# Side-chain changes in a nanobody against a halobacterial output domain

A site made of an exposed β-strand and neighbouring helices poses a double chemical problem: a binder must satisfy the strand's polar backbone while fitting the side chains beside it. Here, the site belonged to a halobacterial output domain-containing protein from Natrialba, and the binder was a nanobody (VHH).

Target sequence, possibly one domain of the protein: MDSKVHQRTNSTAGSTAMGQHDYDVDHTASLAVINAVSAVADRDPTELPPLYETIDPDALDALLSEQTETGVRPEVSFSYDGYAVTVVRTETQLSVEVTE

Starting nanobody: QVQLVESGGGLVQAGGSLRLACIASGRTSSIYLIAWFRQAPGKEREFVAAIEWNGDVFYYGESVKGRFTISRDNAKNTVYLQMNRLKPEDTAVYFCAAALKPSYGFLRPGGLDFWGQGTQVTVSS

Backbone model:
């Protein structure tokens, strides 16, 4: 076996490297961000800068959790690993936009 | 103690633009984040946008994303809200508010520690 769990695969059929990445609401927002930037950068998540150096991941997760009041669903934007990242939660998805 | 003063409100036609300013004074080094809220007559205060005082993290409400841009000039202790493509439903009193500690509570009025007096924005059709 040339690799144990080597296969770097797209997360879903609709995911692309640059642009919008959609995740199930089972993801936390911080995990969605890491997965999206990992895909764009073509690097393992462990090779990315720590997210907390840019934004508090616990705060991000809380702001975009299912338990947030339905009348306030913010769009959150920041710079991470040299990319412009925008995260929003709808009733059904977490969407992460990654651009340069 | 922090004091906040809004300016830049006024009357504008639909499709127009306004830039609001929130000028902070007092113990501004204690500010974690500045948020803008708005209140239309008979409605609750609604979150509009927020910016972290010492970071490049931006928050926008669904109703204003893509039209409003929040920014700051720390040399002037001022946060700006650039409002483009204004619609009659943007008519409201706009308030800036400060949170002194990190928390996710700033999306609701009760999570903010200090408030300005507000500035009226009226968008005519």
């Amino acid at each position: 076996m040339d690799s144990k769990v080597h296969q770097r695969t797209n997360s879903t059929a609709g995911s692309t490297a640059m642009g919008q990445h959609d995740y199930d609401v089972d993801h936390t927002a911080s995990l969605a961000v890491i997965n999206a930037v990992s895909a764009v950068a073509d690097r393992d998540p462990t090779e990315l800068p720590p997210l907390y150096e840019t934004i508090d991941p616990d705060a991000l997760d809380a702001l975009l959790s299912e338990q947030t009041e339905t009348g306030v669903r913010p769009e959150v934007s920041f710079s991470y690993d040299g990319y412009a990242v925008t995260v929003v939660r709808t009733e059904t998805q977490l969407s992460v936009e990654v651009t340069e | 103690q922090v004091q906040l003063v809004e300016s830049g409100g006024g009357l504008v036609q639909a499709g127009g633009s306004l830039r609001l300013a929130c000028i902070a004074s007092g113990r501004t080094s204690s500010i974690y984040l500045i948020a803008w809220f708005r209140q239309a007559p008979g409605k609750e205060r609604e979150f509009v946008a927020a910016i972290e005082w010492n970071g490049d993290v931006f928050y926008y409400g669904e109703s204003v994303k893509g039209r409003f841009t929040i920014s700051r000039d720390n040399a002037k202790n001022t946060v700006y809200l650039q409002m483009n493509r204004l619609k009659p439903e943007d008519t409201a009193v706009y308030f800036c508010a400060a949170a002194l500690k990190p928390s996710y509570g700033f999306l609701r009025p009760g999570g903010l520690d200090f408030w300005g007096q507000g500035t009226q924005v009226t968008v005519s059709s």

Residues were numbered sequentially along each chain, without an antibody numbering scheme. All structures and effects on binding were computed, not measured, and may be mistaken.

In the starting model, the backbones of binder Phe58 and Tyr60 formed hydrogen bonds with those of target Ser77 and Glu75, respectively. In the binder's CDR2 loop, Val57 and Tyr59 met nonpolar target side chains, while Tyr104, Phe106 and Leu107 of CDR3 gathered around target Leu63. A script chose the changes, applying each set to the best design so far.

## p.Phe58His, p.Tyr59Asn and p.Leu107Tyr

Binder Phe58 had rested against target Ser77, Tyr59 against target Leu63 and Val76, and Leu107 against target Leu63, Val72 and Pro74. With histidine, asparagine and tyrosine in their places, predicted binding was much weaker than for the starting design. No reliable pose emerged, so the new contacts were unknown. Lost nonpolar surface at 59 or crowding at 107 may have contributed.

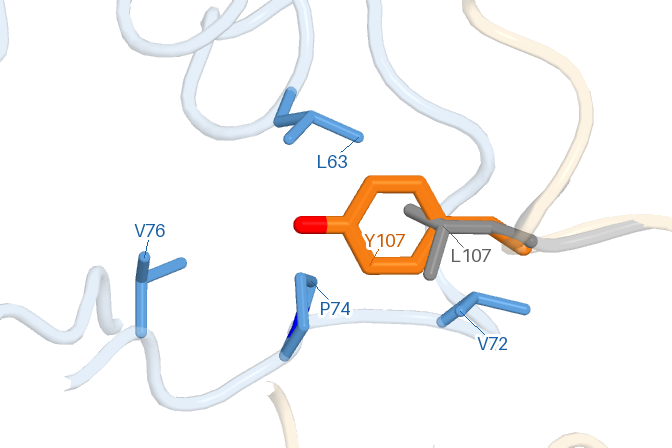
Binder p.Leu107Tyr overlaid on the earlier pose, with the old side chain gray, the new one orange and target Leu63, Val72, Pro74 and Val76 blue. Dashes in these pictures mark polar contacts in a single prediction; the text counts only contacts that most of the models share.

## p.Tyr104Phe and p.Leu107Ile

This variant removed the hydroxyl of Tyr104, which lay against target Ala62 and Leu63, and moved the branch point of Leu107, also beside target Leu63. It was a far poorer predicted binder than the starting design and could not be placed with confidence. Both changes preserved hydrophobicity, suggesting that the hydroxyl, the exact leucine shape or both mattered.

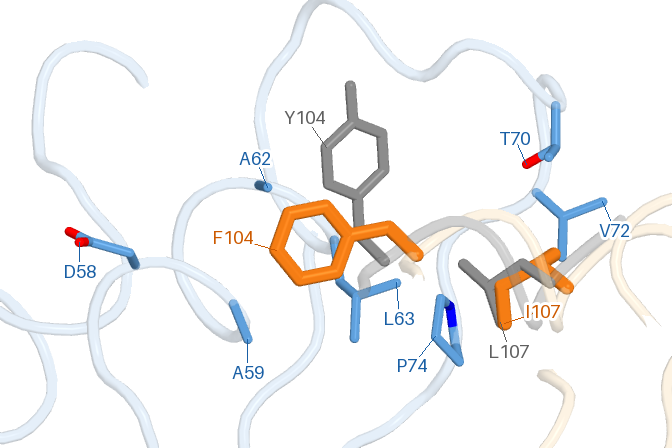
Binder p.Leu107Ile and p.Tyr104Phe with target residues including Ala62, Leu63, Val72 and Pro74.

## p.Phe58Glu, p.Leu107Phe and p.Arg108His

Glutamate replaced Phe58 beside target Ser77, phenylalanine replaced Leu107 at the target's Leu63–Val72–Pro74 patch, and histidine replaced Arg108, which had only grazed target Glu69. Predicted affinity was much lower, and the geometry uncertain. A rigid ring may have fitted the patch poorly, or the new carboxylate may have been unfavorable near target Glu75.

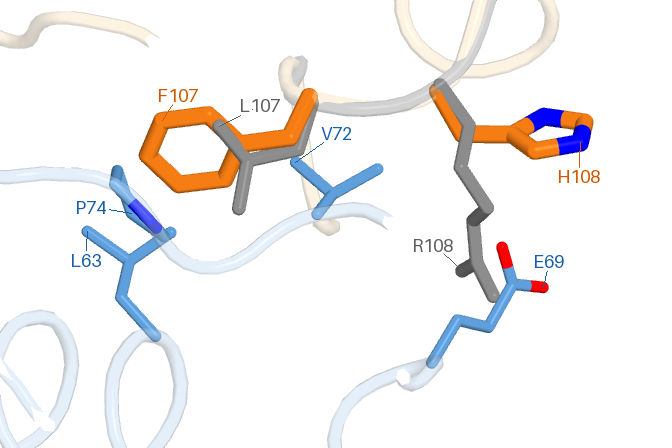
Binder p.Leu107Phe and p.Arg108His on the earlier pose, with target Leu63, Glu69, Val72 and Pro74.

## p.Phe58Ala and p.Leu107Ile

Alanine removed the Phe58 ring from target Ser77, while isoleucine again replaced Leu107 at the nonpolar patch. The pair was predicted to destabilize the complex greatly, leaving no dependable contacts to inspect. The recurrence of isoleucine cast suspicion on branching near the backbone, although the truncation at 58 could also have been responsible.

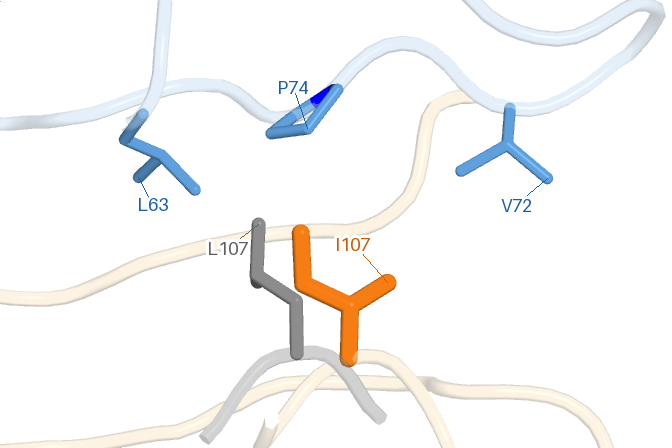
Binder p.Leu107Ile with target Leu63, Val72 and Pro74.

## p.Phe58Trp, p.Tyr104Trp and p.Phe106Leu

Tryptophan replaced both Phe58, beside target Ser77, and Tyr104, beside target Ala62 and Leu63. Phe106, another partner of target Leu63, became leucine. The variant was predicted to bind far worse. Its pose was unresolved, but the larger rings may have lacked room, and leucine may have covered less of the target.

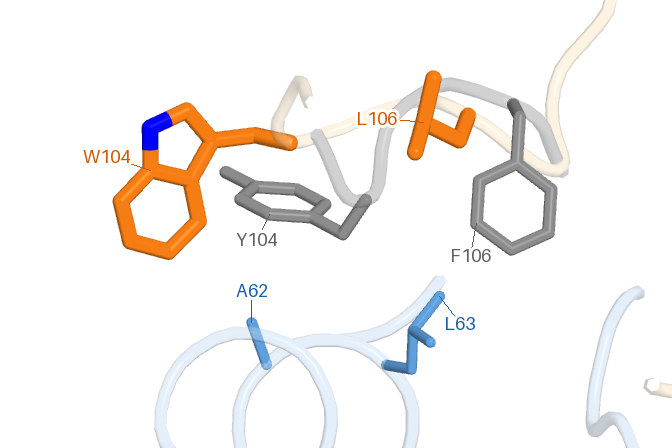
Binder p.Tyr104Trp and p.Phe106Leu on the earlier pose, with target Ala62 and Leu63.

## p.Phe58Leu, p.Tyr59Arg and p.Tyr104Phe

These changes affected the rings touching target Ser77 (Phe58), target Leu63 and Val76 (Tyr59), and target Ala62 and Leu63 (Tyr104). Predicted binding became much weaker, with no trustworthy arrangement of the chains. One plausible cost was placing arginine against nonpolar residues, which offer little compensation for stripping water from a charge.

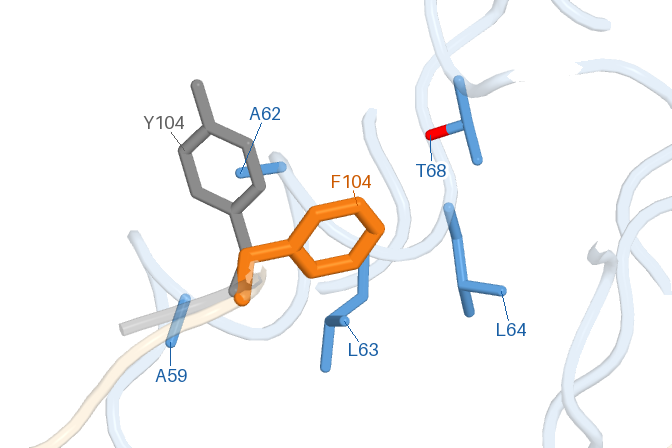
Binder p.Tyr104Phe on the earlier pose, with target Ala59, Ala62, Leu63, Leu64 and Thr68.

## p.Phe106Tyr and p.Leu107Phe

Phe106 and Leu107, which shared target Leu63, gained a hydroxyl and an aromatic ring, respectively. The result was a much poorer predicted binder. Although its contacts could not be established, both residues had grown, so space around target Leu63 may have been limiting.

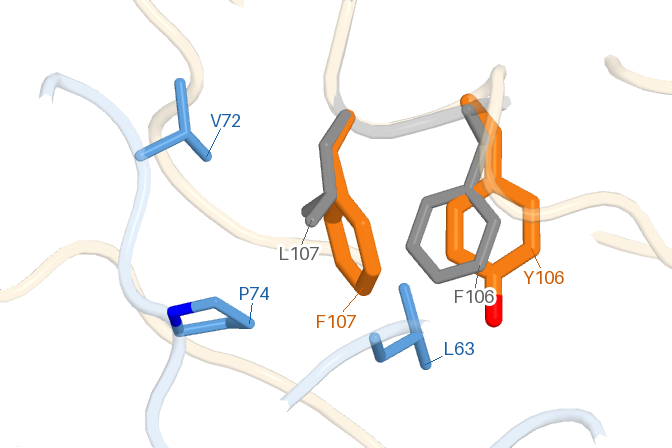
Binder p.Leu107Phe and p.Phe106Tyr on the earlier pose, with target Leu63, Val72 and Pro74.

## p.Tyr59Asp, p.Tyr104Gly and p.Arg108Trp

Tyr59 and Tyr104, both against target Leu63, became aspartate and glycine, and Arg108, at the fringe near target Glu69, became tryptophan. Predicted affinity was far lower than for the starting design, and no credible pose was found. Removing both tyrosine rings probably sacrificed packing, and glycine may also have loosened CDR3.

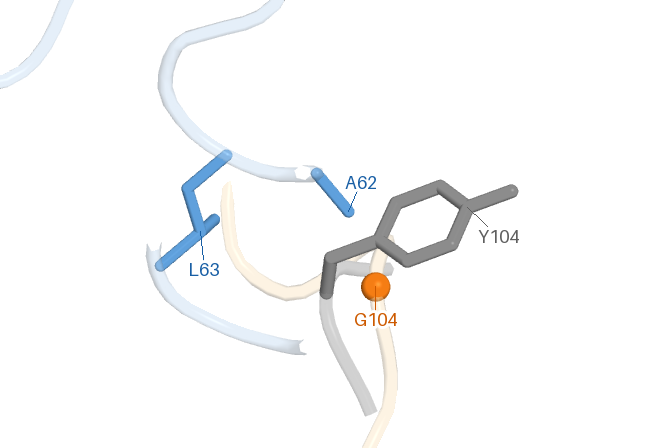
Binder p.Tyr104Gly on the earlier pose, with target Ala62 and Leu63.

## p.Phe58Met, p.Ser103Asn and p.Arg108Asp

Methionine replaced Phe58 against target Ser77, asparagine replaced Ser103, which had no persistent target contact, and aspartate replaced Arg108 near target Glu69. This variant was predicted to bind better than the starting design and became the best design so far, with all three changes carried forward.

Met58 kept both the backbone hydrogen bond and the packing with target Ser77. Asn103 made no lasting contact, and Asp108 only brushed target Thr70. The unchanged Tyr104 now lay against target Asp58, Ala59 and Ala62. Flexible methionine may have suited the strand, or CDR3 may have settled differently, but no single change could be credited.

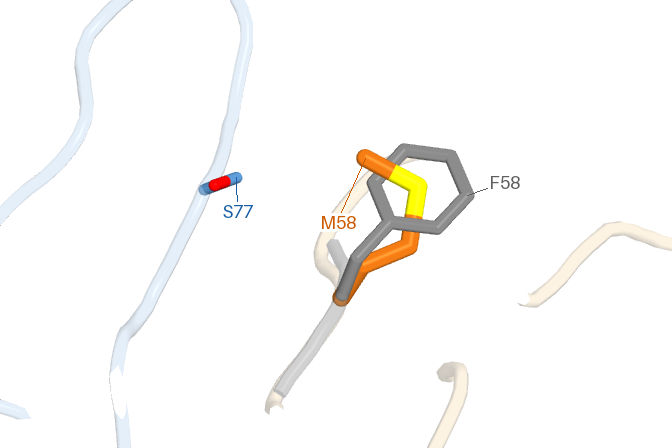
Binder p.Phe58Met with target Ser77.

## p.Phe106Met and p.Leu107Asn

On this new background, methionine replaced Phe106 against target Leu63, and asparagine replaced Leu107 against target Leu63, Val72 and Pro74. Together they were predicted to destabilize the complex severely, and the interface could not be defined. Asparagine approaches leucine in size, but its amide would probably have found few hydrogen-bond partners among those side chains.

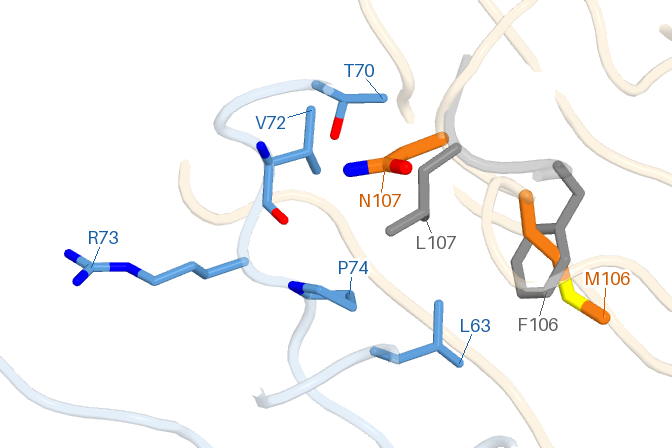
Binder p.Leu107Asn and p.Phe106Met on the earlier pose, with target residues including Leu63, Val72 and Pro74.

## p.Val57Ser and p.Tyr104Phe

Val57, which touched target Ile55, became serine, while Tyr104 lost its hydroxyl beside target Asp58, Ala59 and Ala62. Predicted binding was far weaker than for the best design so far. Without a reliable pose, the explanation remained tentative: serine may have given up a hydrophobic contact, and phenylalanine a polar one.

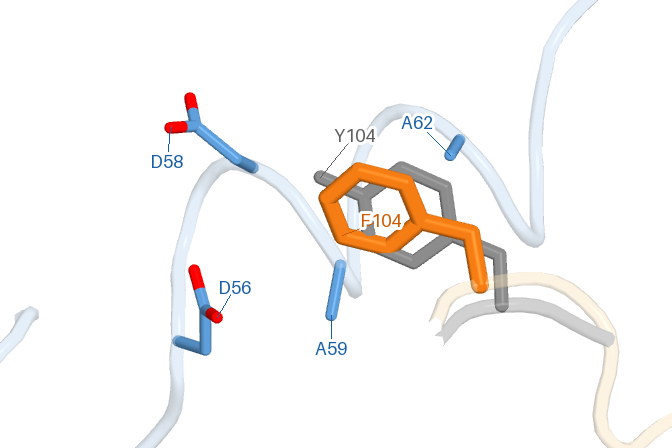
Binder p.Tyr104Phe with target Asp56, Asp58, Ala59 and Ala62.

## p.Met58Leu, p.Tyr59Ser and p.Phe106Met

Leucine replaced Met58 beside target Ser77, serine replaced Tyr59 against target Leu63 and Val76, and methionine replaced Phe106 against target Leu63. The variant was predicted to bind much worse, with no clear placement on the target. Losing aromatic cover over target Leu63 was a plausible cause.

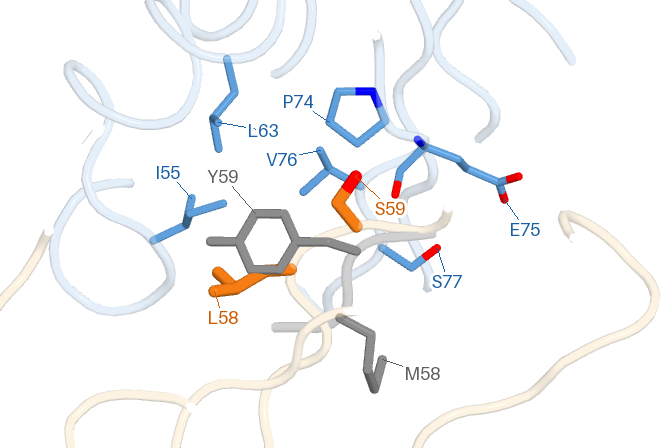
Binder p.Tyr59Ser and p.Met58Leu on the earlier pose, with target residues including Leu63, Val76 and Ser77.

## p.Tyr104Phe, p.Phe106Tyr and p.Leu107Lys

A hydroxyl was removed from Tyr104, beside target Asp58, Ala59 and Ala62, and added to Phe106, beside target Leu63. Lysine replaced Leu107 at the nonpolar patch. Predicted affinity was much lower. The new contacts were uncertain, but the changes may have mismatched polarity on both sides, withdrawing it near an aspartate and adding it near hydrocarbon.

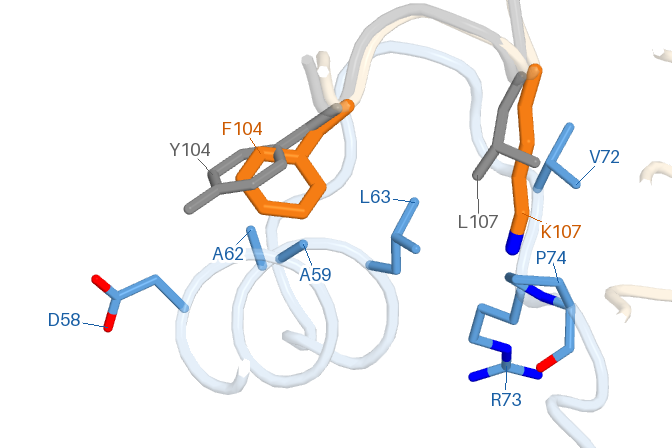
Binder p.Tyr104Phe and p.Leu107Lys on the earlier pose, with target residues including Asp58, Ala59, Leu63 and Val72.

## p.Val57Tyr, p.Tyr104Trp and p.Leu107Val

This variant enlarged Val57 against target Ile55 and Tyr104 against target Asp58, Ala59 and Ala62, while shortening Leu107 at the nonpolar patch. It was a far poorer predicted binder and lacked a convincing pose. All three replacements could bury nonpolar surface, so the difficulty may have been one of shape.

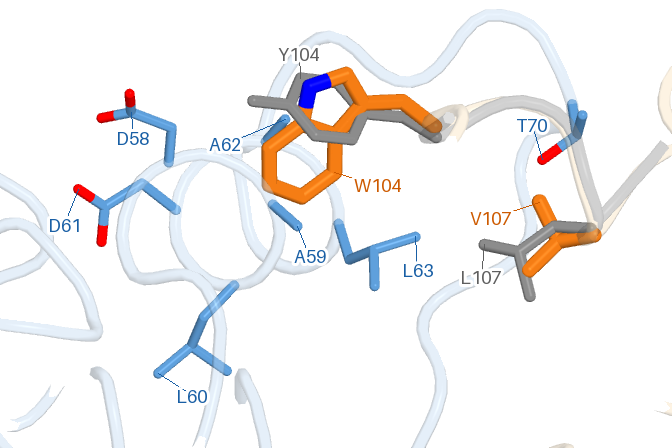
Binder p.Tyr104Trp and p.Leu107Val on the earlier pose, with target residues including Asp58, Ala59, Ala62 and Leu63.

## p.Ser29Asp and p.Ala99Glu

Acidic residues replaced Ser29 in CDR1 and Ala99 in CDR3, neither of which had consistently touched the target. Predicted binding was stronger, and both changes were carried forward into the best design so far.

Neither new residue made a persistent target contact, and binder Tyr104 lost its packing against target Ala62. The contacts therefore did not explain the gain, although an indirect effect on loop conformation was possible.

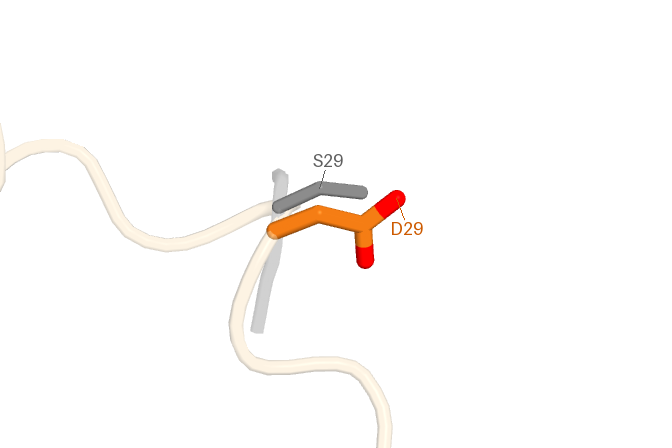
Binder p.Ser29Asp, with no target residue near enough to be drawn.

## p.Asp56Val and p.Leu107Gln

Binder Asp56, which skimmed target Ser77, Phe78 and Ser79, became valine, and Leu107, still against target Leu63, Val72 and Pro74, became glutamine. The changes were predicted to destabilize the complex greatly and were not retained. No dependable structure resulted. As with asparagine, an amide may have suited the nonpolar patch poorly, though a cost from valine could not be excluded.

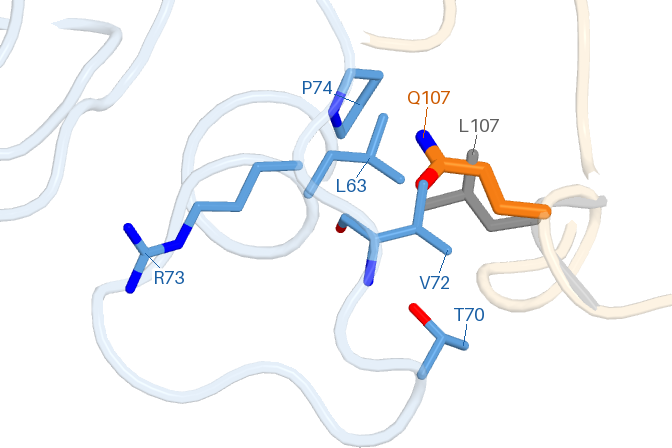
Binder p.Leu107Gln on the earlier pose, with target residues including Leu63, Val72 and Pro74.

## p.Tyr32Asp, p.Glu52Pro and p.Gly55Lys

Binder Tyr32 in CDR1 and Glu52 and Gly55 in CDR2, all without lasting target contacts, became aspartate, proline and lysine. Predicted affinity was higher than for the best design so far, and all three changes were kept.

Asp32 and Pro52 made no persistent contact, while Lys55 lightly touched target Tyr52, Glu53 and Thr54. Lysine may have been attracted to target Glu53, and proline may have stiffened CDR2, but their contributions were not separated.

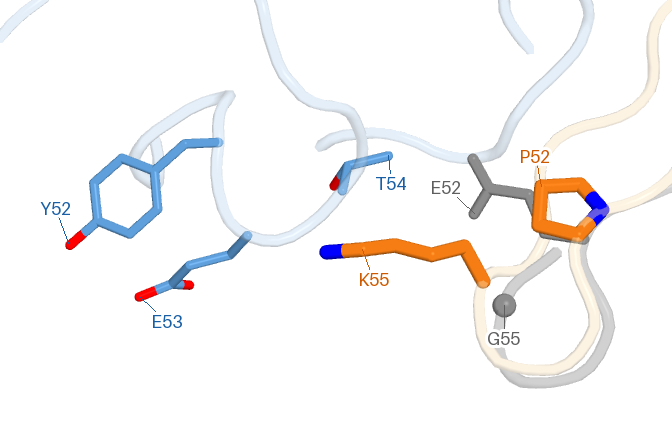
Binder p.Gly55Lys and p.Glu52Pro with target Tyr52, Glu53 and Thr54.

## The combined changes

That variant was the best overall, with far stronger predicted binding than the starting nanobody. It carried p.Ser29Asp, p.Tyr32Asp, p.Glu52Pro, p.Gly55Lys, p.Phe58Met, p.Ala99Glu, p.Ser103Asn and p.Arg108Asp.

Final sequence: QVQLVESGGGLVQAGGSLRLACIASGRTDSIDLIAWFRQAPGKEREFVAAIPWNKDVMYYGESVKGRFTISRDNAKNTVYLQMNRLKPEDTAVYFCAAELKPNYGFLDPGGLDFWGQGTQVTVSS

Its confidently modelled interface preserved most of the original contacts. Binder Val57 now reached target Phe78 as well as Ile55, and binder Tyr104 formed a hydrogen bond with target Asp56 while resting on target Ala59. The starting contact between binder Glu62 and target Arg73 was no longer evident.

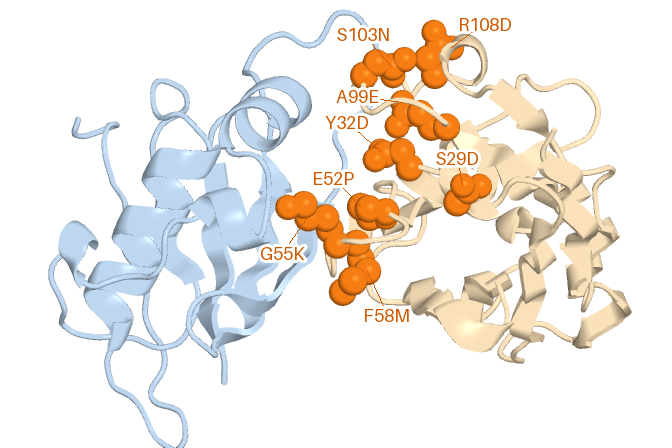
The final complex, with the target pale blue, the binder pale orange and side chains that differ from the start as orange spheres.

## What the target asked of a binder

The predictions favored backbone pairing of binder positions 58 and 60 with target Ser77 and Glu75, with binder Lys65 also lying against that glutamate. Both phenylalanine and methionine at 58 supported this pairing. Beside it, they favored a compact nonpolar Val57, aromatic Tyr59 over target Leu63 and Val76, Phe106 against target Leu63, and Leu107 on the target's Leu63–Val72–Pro74 patch. Tyr104 supplied both a ring for packing and a hydroxyl capable of hydrogen bonding.

Every variant that altered any of these five residues was predicted to bind far worse, even with conservative replacements, although none was changed alone. The predictions thus favored keeping this core intact and avoiding added charge, polarity or altered shape within it. Predicted gains came from sets of changes at position 58 and at sites with little or no target contact, where polar and charged side chains were accommodated.